The binder, a 66-residue minibinder, covers a mostly helical face of its target, a bacterial arsenite methyltransferase, an enzyme that adds methyl groups to arsenic. That face is rich in tryptophan and leucine, with arginines and lysines around it. Nothing was measured in a laboratory: the structures were modelled, and each effect was called from how a structure prediction model judged the interface.

Target sequence: MHQHHVCPWWAGYWLASPLRRLLQNPDKILTDHIKPGMTVVDVGSGMGFWTIPMARLVGPAGKVIALDVQDKMLSSLQRRVTKAGVGDRVETRLCPGDRLAIDDLTGRVDFILAFAVVHEVPDVSILMGQLHRALHPGGKVLVGEPAGRVPDHEFAEELAAAEKAGLRVVDRPIISKSRAVVLEKTSHGS

Starting binder, the first parent: DDELARRILRLMKDPDGSNDPELERLMLEYMREQPDPTEEDFEVFRRRMKRQGPRAFFNIFLDYVQ

On the target, Trp9, Trp10, Tyr13 and Trp14 form an aromatic stretch that leads into Leu15, Leu19, Leu22 and Leu23. Lys72, Arg79, Arg80 and Lys83 supply positive charge nearby. The binder meets this surface with four helices and the loops beside them. Each variant below was built on the parent, the best design up to that point.

## Variant 1: D36L/F45M

Two binder positions changed. Asp36, in the loop before helix 3, touched the target's Tyr13, hydrogen-bonded to Ser76 and formed salt bridges with Arg79 and Arg80. Phe45, in helix 3, lay against Trp10 and Tyr13. This entry was predicted to be an impaired binder, and the parent was kept. The model settled on no reliable placement, so new contacts cannot be read. Losing a negative charge beside two arginines may have hurt, but the pair does not show which replacement was responsible.

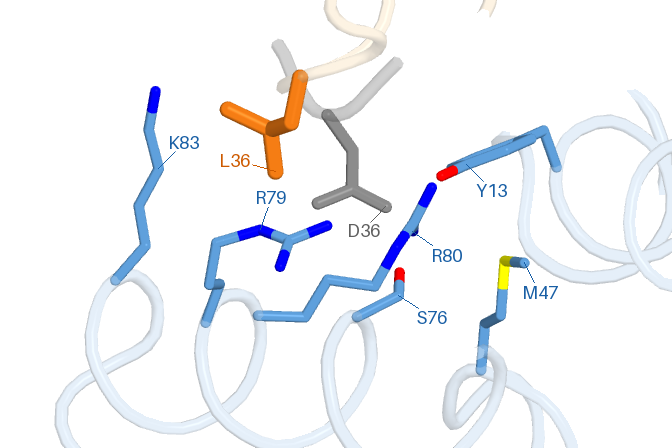
Close-up of D36L laid onto the earlier design's pose, with the old side chain in gray, the new one in orange and target residues, including Tyr13, Ser76, Arg79 and Arg80, in blue. Throughout, dashed lines are the polar contacts of just the one model drawn; the text follows the consensus of the predictions, so the two can differ.

## Variant 2: F61N/Y64F

Both replacements were in helix 4. Phe61 sat among the target's Trp14, Leu15, Leu19 and Leu23, while Tyr64 touched Cys7, Pro8, Leu15 and Arg149. The predicted direction for binding was downward, so the parent stayed. No dependable pose emerged. Asparagine is polar and would probably suit that leucine-rich surroundings poorly, although the loss of tyrosine's hydroxyl at position 64 could also have contributed.

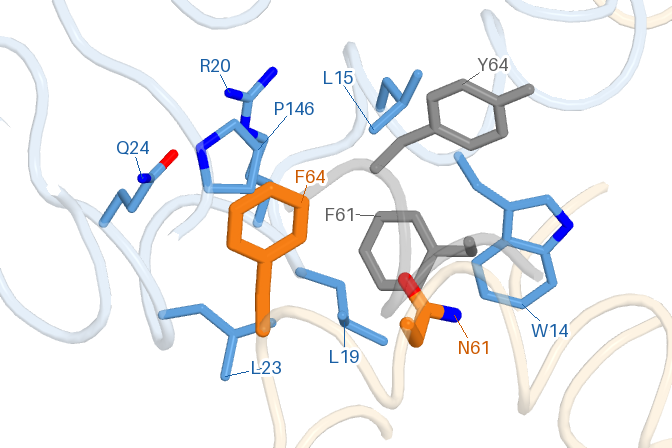
Close-up of Y64F and F61N laid onto the earlier design's pose, with the target's Trp14, Leu15, Leu19 and Leu23 among the residues drawn.

## Variant 3: Y30W/D41Q

Tyr30, in helix 2, rested on the target's Trp14, Ser17 and Leu19, and its side chain hydrogen-bonded to the backbone of Leu19. Asp41, in helix 3, touched Trp9 and Tyr13, hydrogen-bonded to Tyr13 and formed a salt bridge with Lys72. The binding outlook was likely negative, and the parent was retained. The new side chains could not be placed with confidence. Glutamine is neutral, so the attraction to Lys72 was probably weakened, but the effects of the two replacements remained tangled.

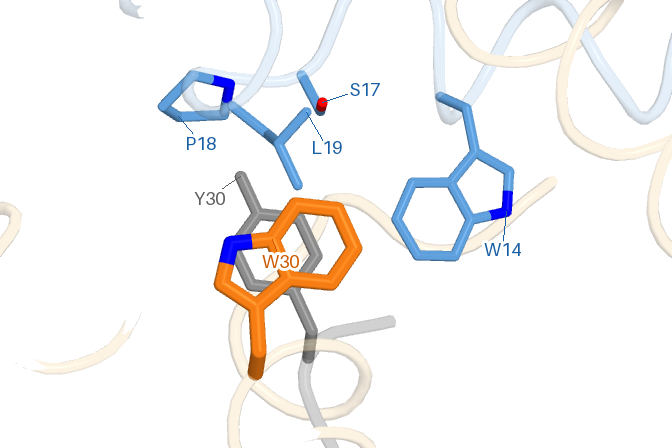
Close-up of Y30W laid onto the earlier design's pose, with the target's Trp14, Ser17, Pro18 and Leu19.

## Variant 4: D36E/F57G

Asp36 returned to the test, this time exchanged for a longer residue of the same charge. Phe57, in helix 4, lay against the target's Trp10 and Trp14 and became glycine. Built from the parent, this variant was predicted to be the weaker binder, and it was not carried forward. Its interface was too uncertain to list contacts. Glycine has no side chain to cover the two tryptophans, a plausible cause, though the change at Asp36 cannot be excluded.

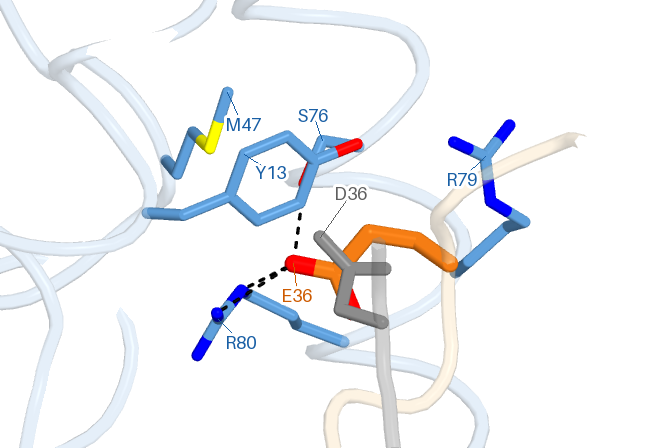
Close-up of D36E, with the target's Tyr13, Ser76, Arg79 and Arg80 among the residues drawn.

## Variant 5: L9M

Leu9, in helix 1, touched the target's Leu22. Here it alone was replaced. Binding after L9M was predicted to be worse than that of the parent, which remained in place. The model gave no trustworthy new contacts. Leucine and methionine are both hydrophobic, so polarity does not account for the result; the difference in side-chain shape may matter.

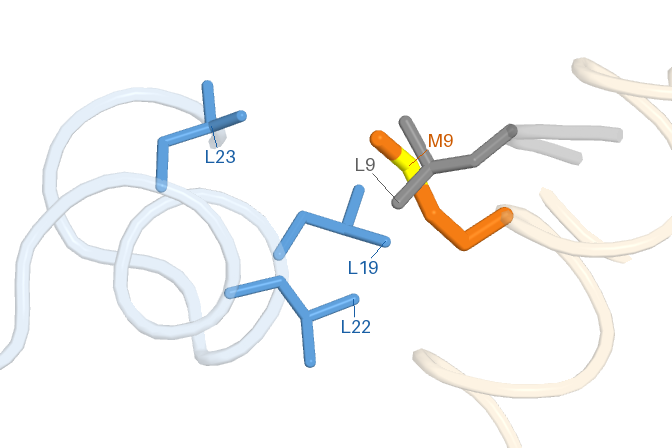
Close-up of L9M, with the target's Leu19, Leu22 and Leu23.

## Variant 6: Y30H

This variant changed only Tyr30, whose ring lay over the target's Trp14, Ser17 and Leu19 and whose side chain hydrogen-bonded to Leu19's backbone. The verdict was an impaired binder, again a prediction, and the parent stood. No confident arrangement was available for the histidine. It is smaller and lacks tyrosine's phenol group, so it probably could not reproduce both the contact and the hydrogen bond.

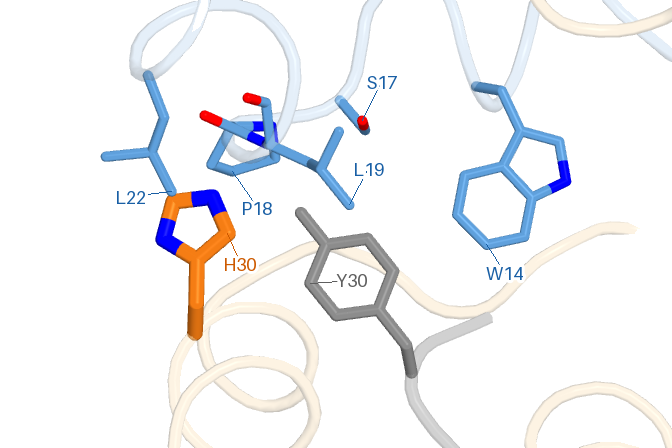
Close-up of Y30H laid onto the earlier design's pose, with the target's Trp14, Ser17, Leu19 and Leu22 among the residues drawn.

## Variant 7: Y30W

The tryptophan from the earlier pair was now tried without D41Q. It replaced the same Tyr30, with its contacts to the target's Trp14, Ser17 and Leu19 and its hydrogen bond to Leu19's backbone. The predicted direction was downward, and the parent did not change. The pose was again unreliable. Tryptophan is aromatic and larger than tyrosine but, like histidine, has no phenol group; that shared loss may explain why neither substitute was favored.

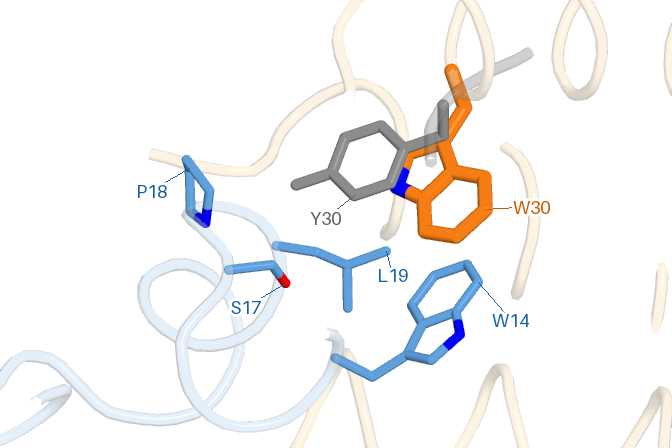
Close-up of Y30W laid onto the earlier design's pose, with the target's Trp14, Ser17, Pro18 and Leu19.

## Variant 8: D41I

Asp41 was replaced on its own by isoleucine. The aspartate had touched the target's Trp9 and Tyr13, hydrogen-bonded to Tyr13 and paired with the positive charge of Lys72. The binding outlook was likely negative, so the parent was kept. No firm contacts could be assigned to the new residue. Isoleucine can offer neither a charge nor a side-chain hydrogen bond, which probably left Lys72 and Tyr13 without their partner.

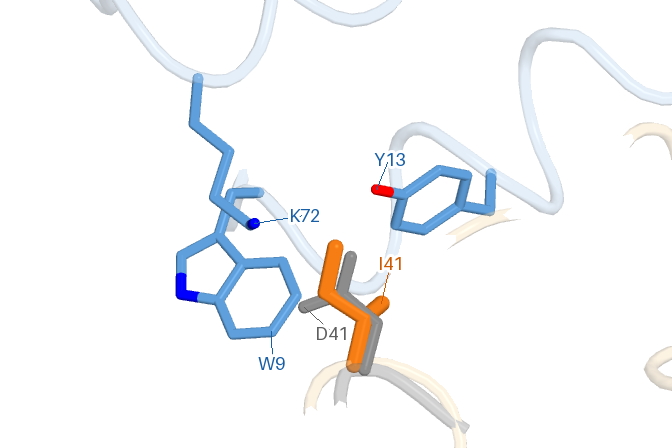
Close-up of D41I laid onto the earlier design's pose, with the target's Trp9, Tyr13 and Lys72.

## Variant 9: V65Q

Val65, near the end of helix 4, rested on the target's Arg20 and Leu23. Glutamine took its place. Toward the target, this variant was predicted to be the weaker binder, and the parent went forward unaltered. The model did not resolve a dependable pose. A polar amide is probably a poorer neighbor than valine for Leu23.

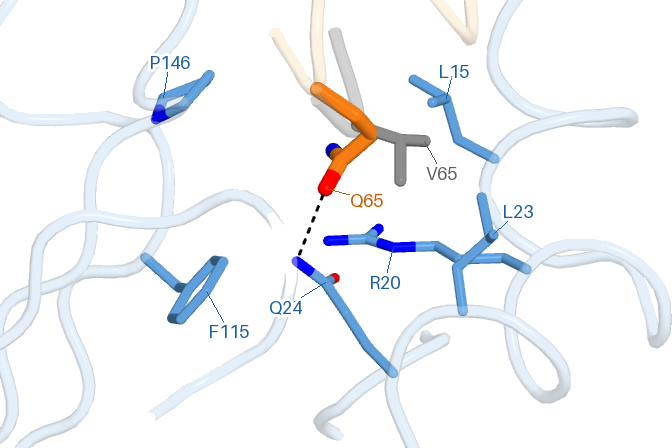
Close-up of V65Q, with the target's Leu15, Arg20, Leu23 and Gln24 among the residues drawn.

## Variant 10: D2Y/P35L

Asp2, in the loop before helix 1, had no steady contact with the target. Pro35, in the loop before helix 3, touched Lys83. Binding after D2Y/P35L was predicted to be better than that of the parent, and this variant became the new parent. Tyr2 now reached Pro18 and Leu22 and hydrogen-bonded to Arg21. Leu35 lay against Tyr13, Trp14 and Ser17, while its backbone hydrogen-bonded to Arg80. Ile8 and Leu9 both gained contact with Leu19, whereas Asp36 lost its hydrogen bond to Ser76 and its salt bridge with Arg79. Added hydrophobic contact probably outweighed those losses, but the credit cannot be divided between the two replacements.

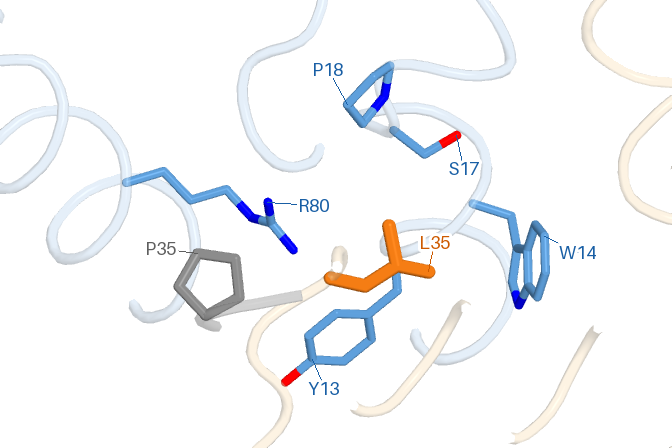
Close-up of P35L with the old binder laid onto the new pose, showing the target's Tyr13, Trp14, Ser17, Pro18 and Arg80.

## Variant 11: L35Y/Y64W

The recently introduced Leu35, with its contacts to the target's Tyr13, Trp14 and Ser17 and its backbone hydrogen bond to Arg80, became tyrosine. Tyr64, touching Cys7, Pro8, Leu15 and Arg149, became tryptophan. The verdict was a severely impaired binder, by prediction, and the parent was retained. No reliable pose was left to examine. Both new side chains are larger, so crowding is possible, but the pair does not locate the problem.

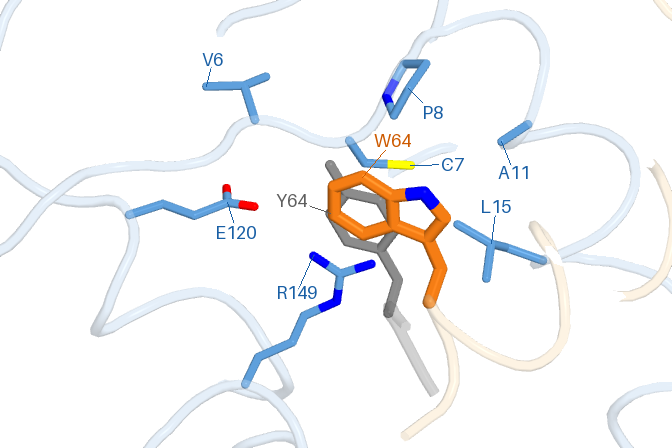
Close-up of Y64W, with the target's Cys7, Pro8, Leu15 and Arg149 among the residues drawn.

## Variant 12: F45M

F45M, first seen beside D36L, was now tried alone on the current parent. There Phe45 touched the target's Trp14. The predicted direction was strongly upward, and the variant became the parent. Met45 instead met Tyr13, while the binder's Met31 lost its own contact with that residue. Methionine is hydrophobic and more flexible than phenylalanine, which may help it settle among the aromatics. Still, the contacts were exchanged rather than increased, and they do not explain so large a gain.

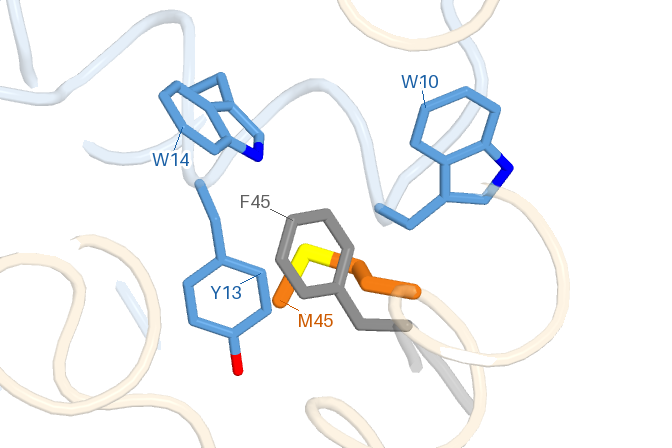
Close-up of F45M, with the target's Trp10, Tyr13 and Trp14.

## Variant 13: R48E/Y64H

Arg48, in helix 3, lay against the target's Trp10, and Tyr64 touched Cys7, Pro8, Leu15 and Arg149. Their replacements reversed a charge and shortened an aromatic side chain. The binding outlook was likely neutral, so the parent was kept. Glu48 still met Trp10. His64 kept Cys7, Leu15 and Arg149 but lost Pro8, which Ile60 now touched; Val44 also gained Trp10. These largely preserved contacts fit the small predicted effect.

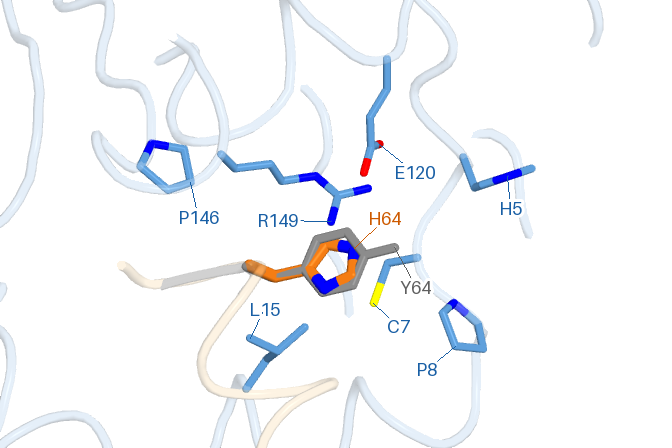
Close-up of Y64H, with the target's Cys7, Pro8, Leu15 and Arg149 among the residues drawn.

## Variant 14: L9F/V44M

In the current parent, Leu9 touched the target's Leu19, Leu22 and Leu23, and Val44, in helix 3, touched Trp9. Both were exchanged for larger hydrophobic residues. The variant, built from the parent, was predicted to be the weaker binder and was set aside. Phe9 and Met44 kept the contacts of their predecessors, but Ile8 lost Leu19 and Val65 lost Gln24. The bulkier residues may have disturbed their surroundings; which one mattered is unresolved.

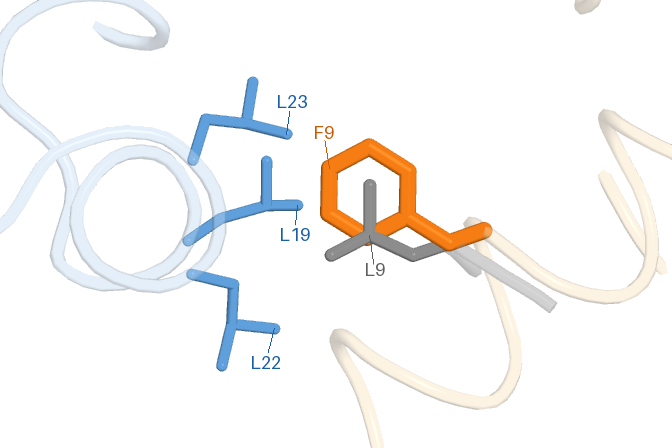
Close-up of L9F, with the target's Leu19, Leu22 and Leu23.

## Variant 15: A5E/V44F

Ala5, in helix 1, touched the target's Leu19, and Val44 touched Trp9. Glutamate and phenylalanine replaced them. Binding after A5E/V44F was predicted to be on par with that of the parent, which therefore remained. Glu5 still met Leu19, and Phe44 touched Trp10 as well as Trp9. The added aromatic contact brought no predicted gain, perhaps because a charged residue beside a leucine offset it, but the pair cannot settle that.

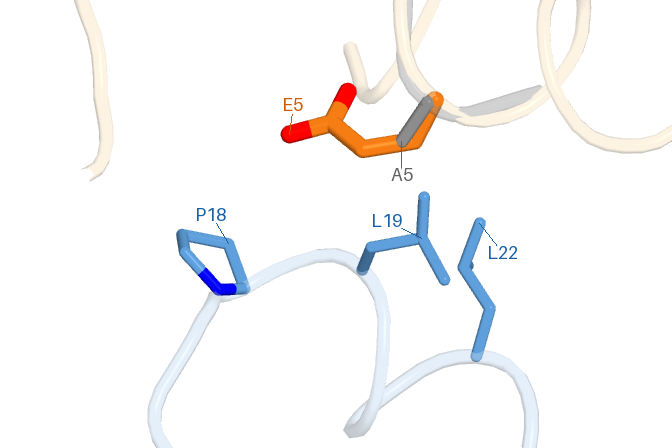
Close-up of A5E, with the target's Pro18, Leu19 and Leu22.

## The final design

The best design overall was the parent carrying D2Y, P35L and F45M, predicted to bind far better than the starting binder.

Final binder sequence: DYELARRILRLMKDPDGSNDPELERLMLEYMREQLDPTEEDFEVMRRRMKRQGPRAFFNIFLDYVQ

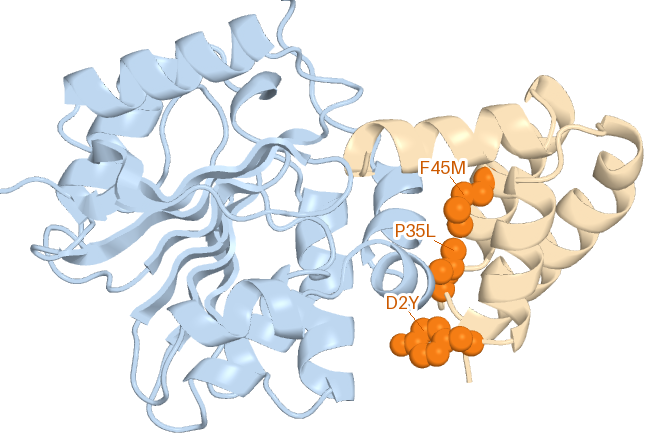
The whole final complex, with the target in pale blue, the binder in pale orange and the side chains that differ from the start as orange spheres.

## What this target wants from a binder

The predictions favored a broad hydrophobic surface with a few well-placed polar groups. At position 30, tyrosine was preferred to both histidine and tryptophan, consistent with a need for an aromatic ring that also hydrogen-bonds to Leu19's backbone. At position 41, aspartate suited Lys72 and Tyr13; isoleucine alone was disfavored, as was glutamine when paired with Y30W.

Against the target's leucines, leucine at position 9 and valine at position 65 were the safer choices. Methionine at 9 and glutamine at 65 each lowered the prediction alone, though both were tested only in the starting binder. Methionine at position 45 had the clearest support, with a large predicted gain on its own once D2Y and P35L were present. Those two are best kept together, since neither was tested alone.

Other lessons are more tentative. Variants that lost Phe57 or Phe61 fared worse, but always with a second replacement. The same doubt covers both changes at Asp36 and the tyrosine at position 35. Position 64 accepted histidine alongside R48E, while its phenylalanine and tryptophan variants fell in other pairs. Position 44 seemed to tolerate phenylalanine beside A5E, without benefit.

The predictions therefore advise against removing the charge at position 41, replacing Tyr30, or placing a polar side chain at position 65. They also give no reason to assume that a larger side chain, or one more contact, will improve binding.